Student: The target is a phage regulatory CII family protein from the Pseudomonas syringae group.

Target sequence: MEAFLDACQATVKENEPKALAAKMGLSHVSLLQRANPDNDAHHLTIEHLFGLMLHTGDHRPLQVLARELGFEVVARVPQKPISLNQALLHLSSEMAEVTLEVCRALEDGRVCQTEKASISREIGHTRQKLDLLEESVKVA

Starting binder: NSDEDEERDEEILEILAANLRTIDANIRIVERNMRENGDDDDDEAEDNARLLAALKRKRAEALEMAARIRARQ

This is the structural model for those sequences.
Amino acid sequence: MEAFLDACQATVKENEPKALAAKMGLSHVSLLQRANPDNDAHHLTIEHLFGLMLHTGDHRPLQVLARELGFEVVARVPQKPISLNQALLHLSSEMAEVTLEVCRALEDGRVCQTEKASISREIGHTRQKLDLLEESVKVA
Amino acid sequence: NSDEDEERDEEILEILAANLRTIDANIRIVERNMRENGDDDDDEAEDNARLLAALKRKRAEALEMAARIRARQ
């Protein structure tokens, strides 16, 4: 909870809070009071939380909230659809890369932090190719 | 220990062989697509060239890893 409320305050303070308050229909003072984690009398509503992220484009509150609850938020990378055959070839190629990275790590007999990071990065690339295939199916 | 290392090496070699079969099949498909597409779509031609290069790099890496493992057997 503390880290989440701190992220909300940081987002307000770092993104032109006077202009932000106006966009949210609040006075500057009211926004600062509501964003202050130590204020027992004034709080952000759920609608304020959404408005805060919408008007700033800064999604730290969402990312921190998810992390505290054991989740991870990943921004969707827009994928321009292609033919299904091409989408499948790209997915298959990324799966082959993941396989190679895992084999390299297993060859050493241990999976170190650097290898874990490399495997995680290739898993992320594979998710992007799954998204590409999904978008390509929609327009096929 | 030596027995566990040999079993791990054989499992890795089996996985690499399966990966190589998939990579080789994909290379054949991409090369066929490049012949049939010609210059009809410049974006697809560039994508196919990049994809082929990536597949050949993965093939070379898989063969190198397999050779290294076989050399210590």

Every structure and outcome here is a computed prediction, with no measurement behind it.

The first trial puts glutamine in place of the binder's Arg8 and methionine in place of its Arg57. How does it fare?

Tutor: It ranks lower than the starting design, which remains the parent, the design each trial builds on and is compared with. Position 8, in the binder's first helix, only grazes the target's Leu106 with either residue. Arg57, in the second helix, loses its salt bridge to the target's Glu97, and the binder's Arg72 loses its bridge to Glu107. Those lost charge pairs may be the cost, but the two replacements cannot be judged separately.

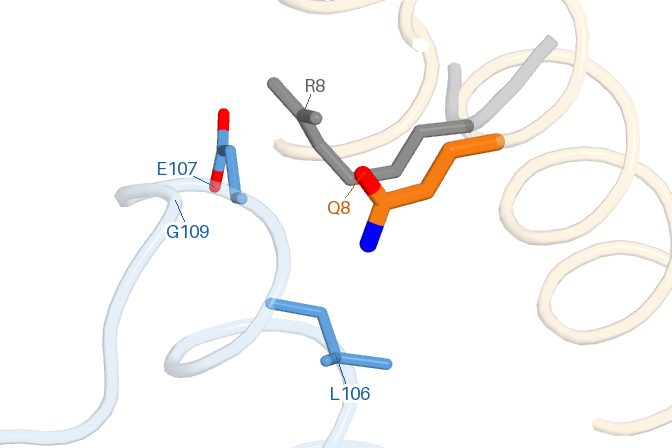
Glutamine in place of Arg8 near the target's Leu106, Glu107 and Gly109, with the old side chain gray, the new one orange and the target blue. Here and below, any dashes link polar atoms that lie close in one sampled model; the text follows the consensus of the predictions, so the two can differ.

Student: What about glutamine in place of Arg68, in the second helix?

Tutor: That also ranks lower. Arg68 forms a salt bridge with the target's Glu107, whereas the shorter, neutral glutamine hardly reaches it. The charge pair appears to matter.

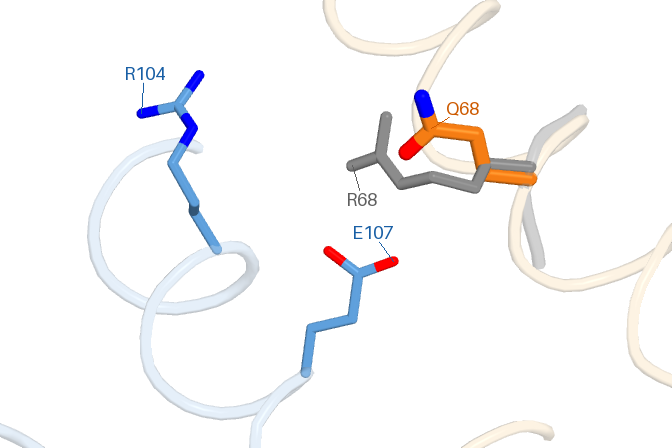
Glutamine in place of Arg68, with the target's Arg104 and Glu107.

Student: And threonine in place of Ile29, in the first helix?

Tutor: This design ranks higher and becomes the parent. Both side chains rest against the target's Leu89, so the contacts do not explain the gain. They do show that a smaller, more polar residue can keep that contact.

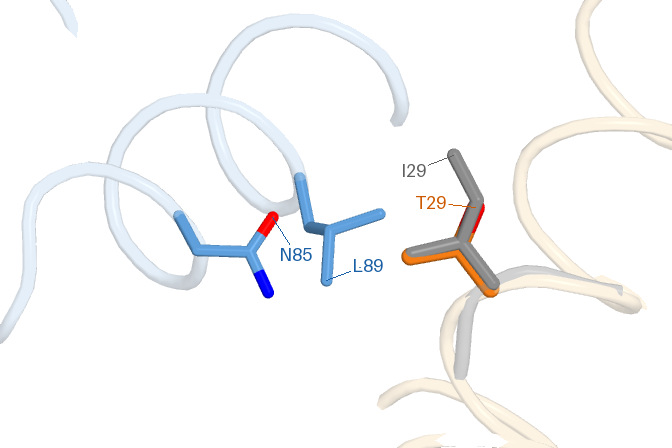
Threonine in place of Ile29, with the target's Asn85 and Leu89.

Student: What happens with glutamate in place of Met65, in the second helix?

Tutor: It ranks far lower. Methionine lies against the target's Cys103 and Arg104. Glutamate keeps the Arg104 contact but leaves Cys103 and brings a negative charge near the target's Glu107. Lost nonpolar contact and repulsion probably both contribute.

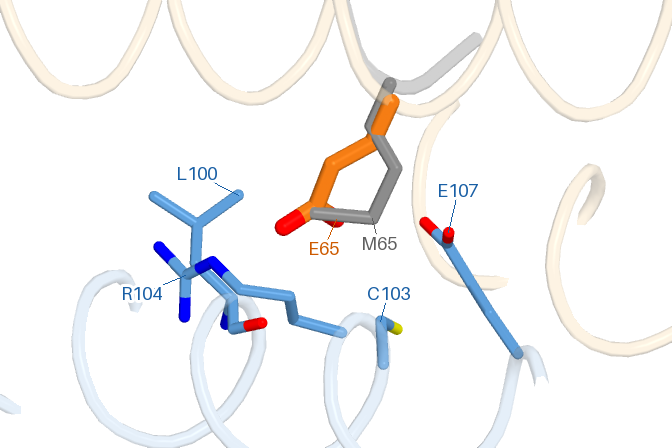
Glutamate in place of Met65, with the target's Leu100, Cys103, Arg104 and Glu107.

Student: Next comes tryptophan in place of Thr29, with lysine in place of Arg68.

Tutor: The pair ranks lower. Tryptophan spreads beyond the target's Leu89 to Asn85 and Leu88, and the binder's Asn33 and Glu44 pick up contacts with the target's Gln86. Lysine, though still positive, loses the bridge to Glu107. That loss fits the glutamine result at 68, but tryptophan's own effect is unknown.

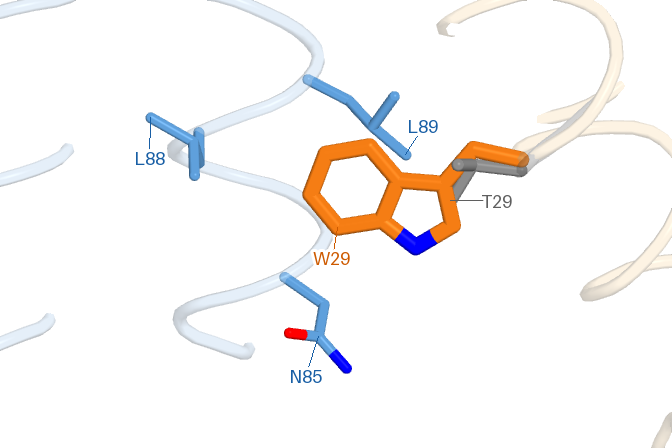
Tryptophan in place of Thr29, with the target's Asn85, Leu88 and Leu89.

Student: How about valine in place of Glu61, in the second helix?

Tutor: The ranking is about level, so the parent stays. Glu61 bridges to the target's Arg104 but also sits near the like charge of Glu97. Valine gives up both and touches the target's Leu100, so gains and losses may cancel.

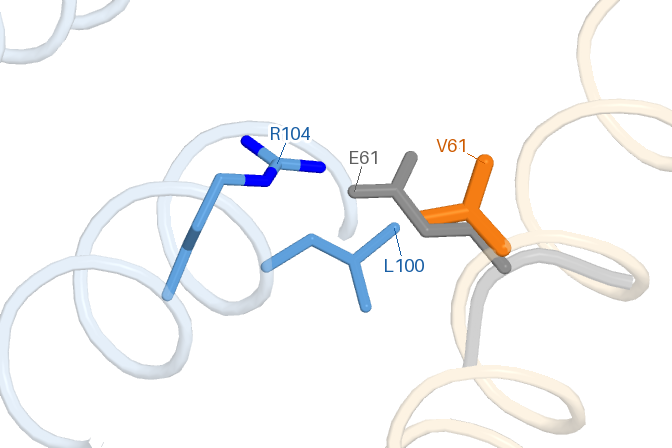
Valine in place of Glu61, with the target's Leu100 and Arg104.

Student: What does isoleucine in place of Leu51 do, on the same helix?

Tutor: It lowers the ranking. Leucine nestles against the target's Leu89 and His90, and isoleucine keeps both and adds Ser93. The contacts give no clear cause, though branching next to the backbone may suit this helical position less well.

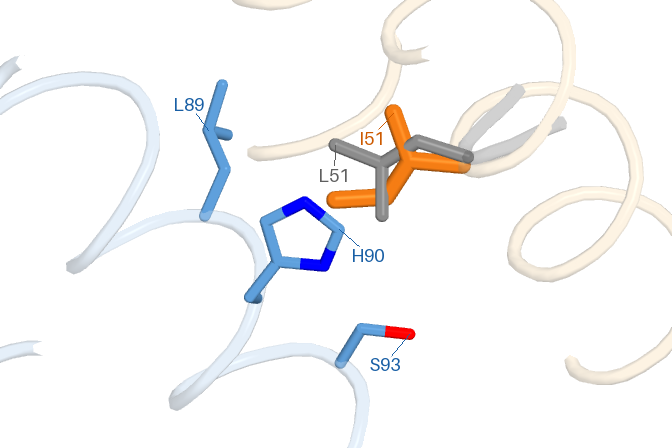
Isoleucine in place of Leu51, with the target's Leu89, His90 and Ser93.

Student: Suppose we have glutamine in place of Ile12, in the first helix, and phenylalanine in place of Leu51.

Tutor: Together they rank far lower. Ile12 sits against the target's Cys103 and Leu106, which glutamine only brushes. Phenylalanine touches the target's Leu89, His90 and Ser93. Elsewhere, the binder's Met65 gains Leu100, but its Ile15 leaves Cys103 and its Asp47 loses hydrogen bonds to Gln86 and His90. Both ends of the interface are disturbed, and either replacement could be responsible.

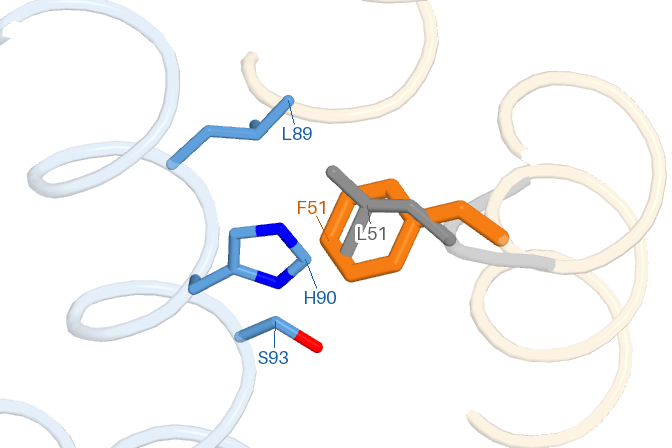
Phenylalanine in place of Leu51, with the target's Leu89, His90 and Ser93.

Student: And arginine in place of Asn48, with leucine in place of Arg72?

Tutor: The result ranks far lower. These sit toward opposite ends of the second helix. Asn48 hydrogen-bonds to the target's Gln86, which the longer arginine scarcely meets. Leucine cannot replace Arg72's salt bridge to Glu107 and makes no lasting contact. Two polar links go at once, so their shares are unclear.

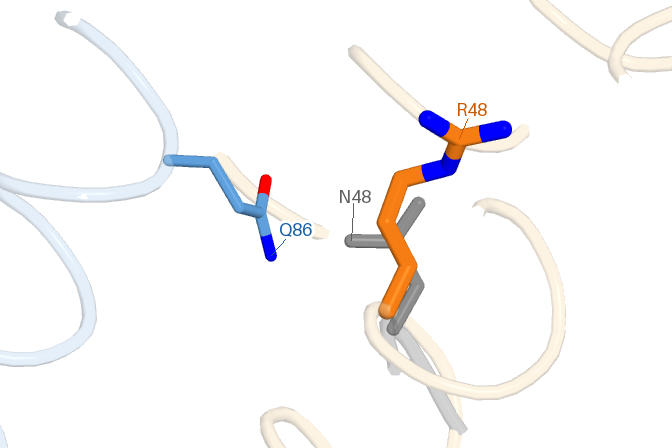
Arginine in place of Asn48, with the target's Gln86.

Student: What about glutamine in place of Leu51?

Tutor: It ranks below the parent. Glutamine still touches the target's Leu89 and His90, and the binder's Asn26 gains a hydrogen bond to Ser93. However, the binder's Asp47 and Asn48 lose their bonds to Gln86, and its Leu55 leaves Ser93. Since isoleucine also ranks lower, leucine's shape seems to count, beyond its being nonpolar.

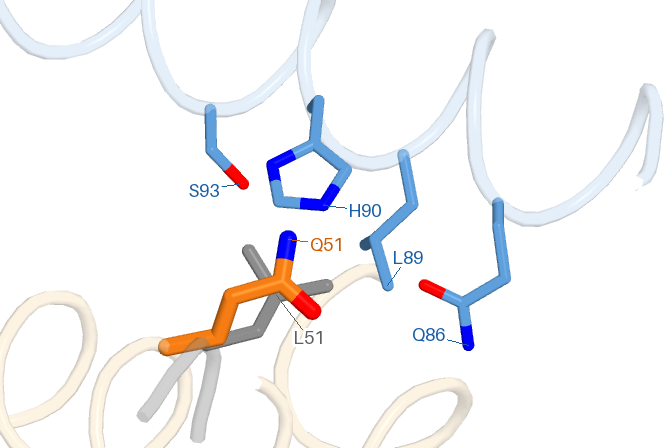
Glutamine in place of Leu51, with the target's Gln86, Leu89, His90 and Ser93.

Student: How does phenylalanine in place of Arg8 fare?

Tutor: Lower than the parent. The ring makes firmer contact with the target's Leu106 than arginine does, but the binder's Ile12 loses Cys103 and its Arg72 loses Glu107. That bridge also disappears in the trial with glutamine at 8, so Arg8 may help keep this end of the interface aligned.

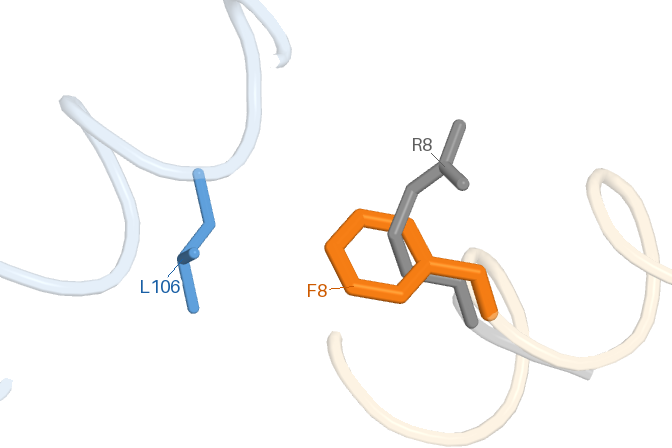
Phenylalanine in place of Arg8, with the target's Leu106.

Student: And alanine in place of Arg68?

Tutor: The ranking falls. Alanine is too short to keep any regular contact with the target. Glutamine, lysine and alanine all lose the Glu107 bridge, suggesting that it takes arginine's reach and broad charged tip.

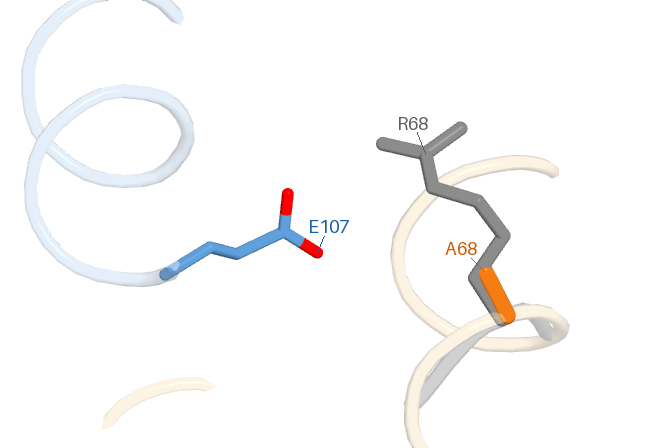
Alanine in place of Arg68, with the target's Glu107.

Student: What happens with lysine in place of Ile12?

Tutor: This one ranks far lower. Lysine leaves the target's Cys103 and only skims Leu106. The binder's Met65 gains Leu100, but its Ile15 loses Cys103 and its Arg72 loses Glu107. As with glutamine, a polar tip seems a poor match for this hydrophobic patch, and here the replacement acts alone.

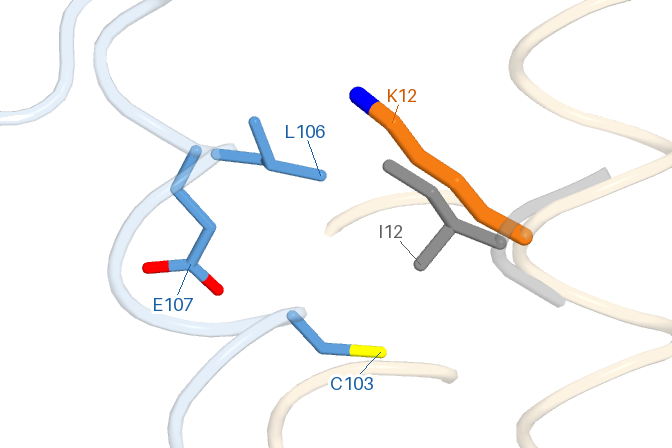
Lysine in place of Ile12, with the target's Cys103, Leu106 and Glu107.

Student: Now tyrosine in place of Glu61.

Tutor: The ranking is essentially unchanged, and the parent is kept. Tyrosine lies against the target's Leu100 and trades the salt bridge with Arg104 for a hydrogen bond, while removing the like charge beside Glu97. Taken with valine, this suggests a tolerant position.

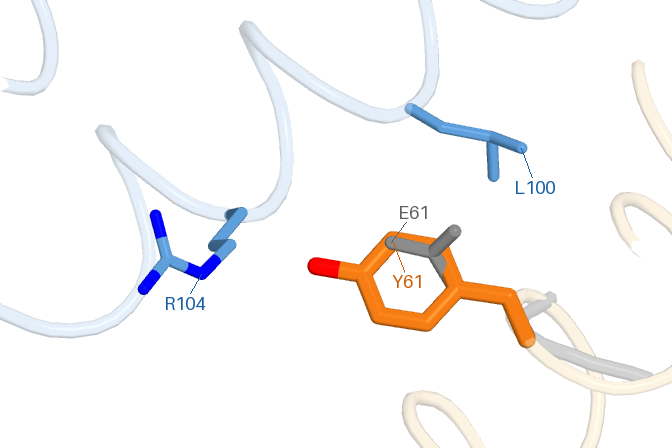
Tyrosine in place of Glu61, with the target's Leu100 and Arg104.

Student: What about histidine in place of Asn19, midway along the first helix?

Tutor: It ranks far lower. Asn19 fits against the target's Ala96 and Thr99 and hydrogen-bonds to the backbone of Ala96. Histidine bonds to Thr99 instead and loses Ala96, while the binder's Asn26 loses its bond to Ser92. The small amide probably meets the backbone in a way the ring cannot.

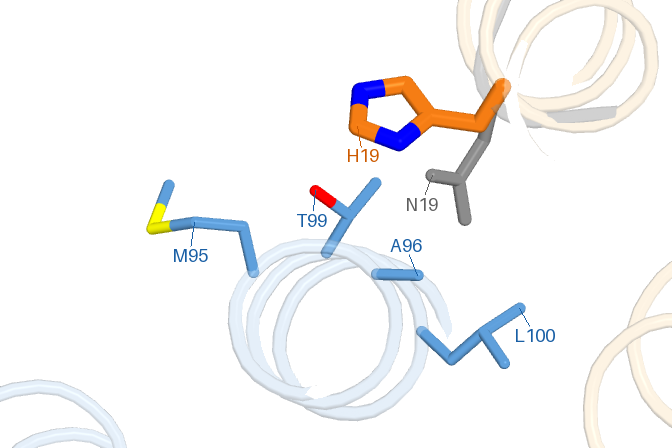
Histidine in place of Asn19, with the target's Met95, Ala96, Thr99 and Leu100.

Student: And arginine in place of Ile12, with proline in place of Met65?

Tutor: That combination ranks far lower. The parent's two residues both cover the target's Cys103, but this variant has no reliably predicted arrangement, so its contacts cannot be described. A charge at the hydrophobic patch and a helix-breaking proline are both plausible causes.

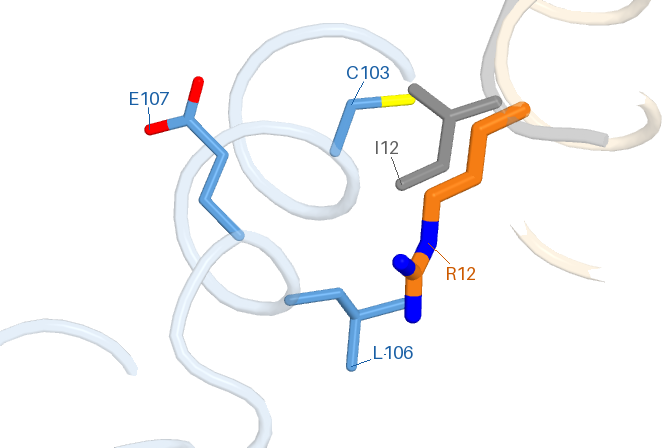
Arginine in place of Ile12, with the target's Cys103, Leu106 and Glu107.

Student: How about tryptophan in place of Asn19?

Tutor: It lands far lower in the ranking. Tryptophan touches the target's Met95, Ala96 and Thr99 and hydrogen-bonds to Thr99, but the backbone bond to Ala96 is gone, and the binder's Leu16 leaves Cys103. Both rings tried here lose that backbone bond, and extra surface apparently does not make up for it.

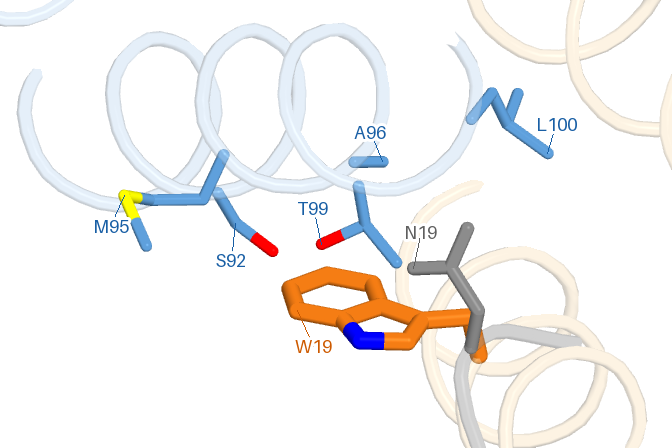
Tryptophan in place of Asn19, with the target's Ser92, Met95, Ala96, Thr99 and Leu100.

Student: What of glycine in place of Ala25 and aspartate in place of Asn26, both in the first helix?

Tutor: The pair ranks higher and becomes the parent. Position 25 has no consistent target contact before or after. Aspartate, like asparagine, touches the target's Leu89 and hydrogen-bonds to Ser92. A charged acceptor might strengthen that bond, but the unchanged contacts do not explain the gain, and neither replacement is tested alone.

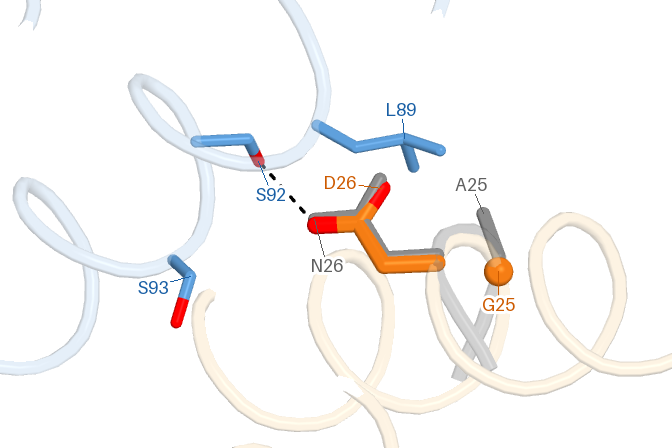
Aspartate in place of Asn26 and glycine in place of Ala25, with the target's Leu89, Ser92 and Ser93.

Student: Which design is best overall?

Tutor: That one, carrying Gly25, Asp26 and Thr29. It ranks far higher than the start, and its interface is predicted with confidence.

Final binder: NSDEDEERDEEILEILAANLRTIDGDIRTVERNMRENGDDDDDEAEDNARLLAALKRKRAEALEMAARIRARQ

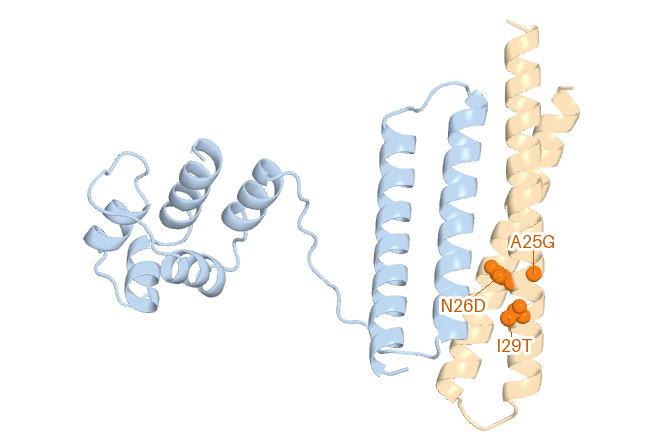
The whole final complex, with the target pale blue, the binder pale orange and side chains that differ from the start as orange spheres.

Student: So what does this target want from a binder?

Tutor: The predictions favor two helices lying along the target's helix from Gln86 to Glu107. Its Cys103 and Leu106 patch suits nonpolar side chains, with the binder's Ile12 and Met65 supported by Ile15 and Leu16. In the middle, they favor the compact Asn19, bonded to the target's Ala96 backbone. Around the target's Leu89 and Ser92, they favor Leu51, Thr29 and the Gly25 and Asp26 pair.

The best design also keeps polar links: Asp47 and Asn48 to the target's Gln86, Arg57 and Lys58 to Glu97, and Arg68 and Arg72 to Glu107. Of these, only Arg68 is tested alone. Position 61 tolerates variety.

The predictions argue against polar or charged residues at 12, an acid at 65, rings at 8 or 19, and replacing Leu51 or Arg68, even with a close relative. An added contact is no sure gain, especially when existing ones are displaced.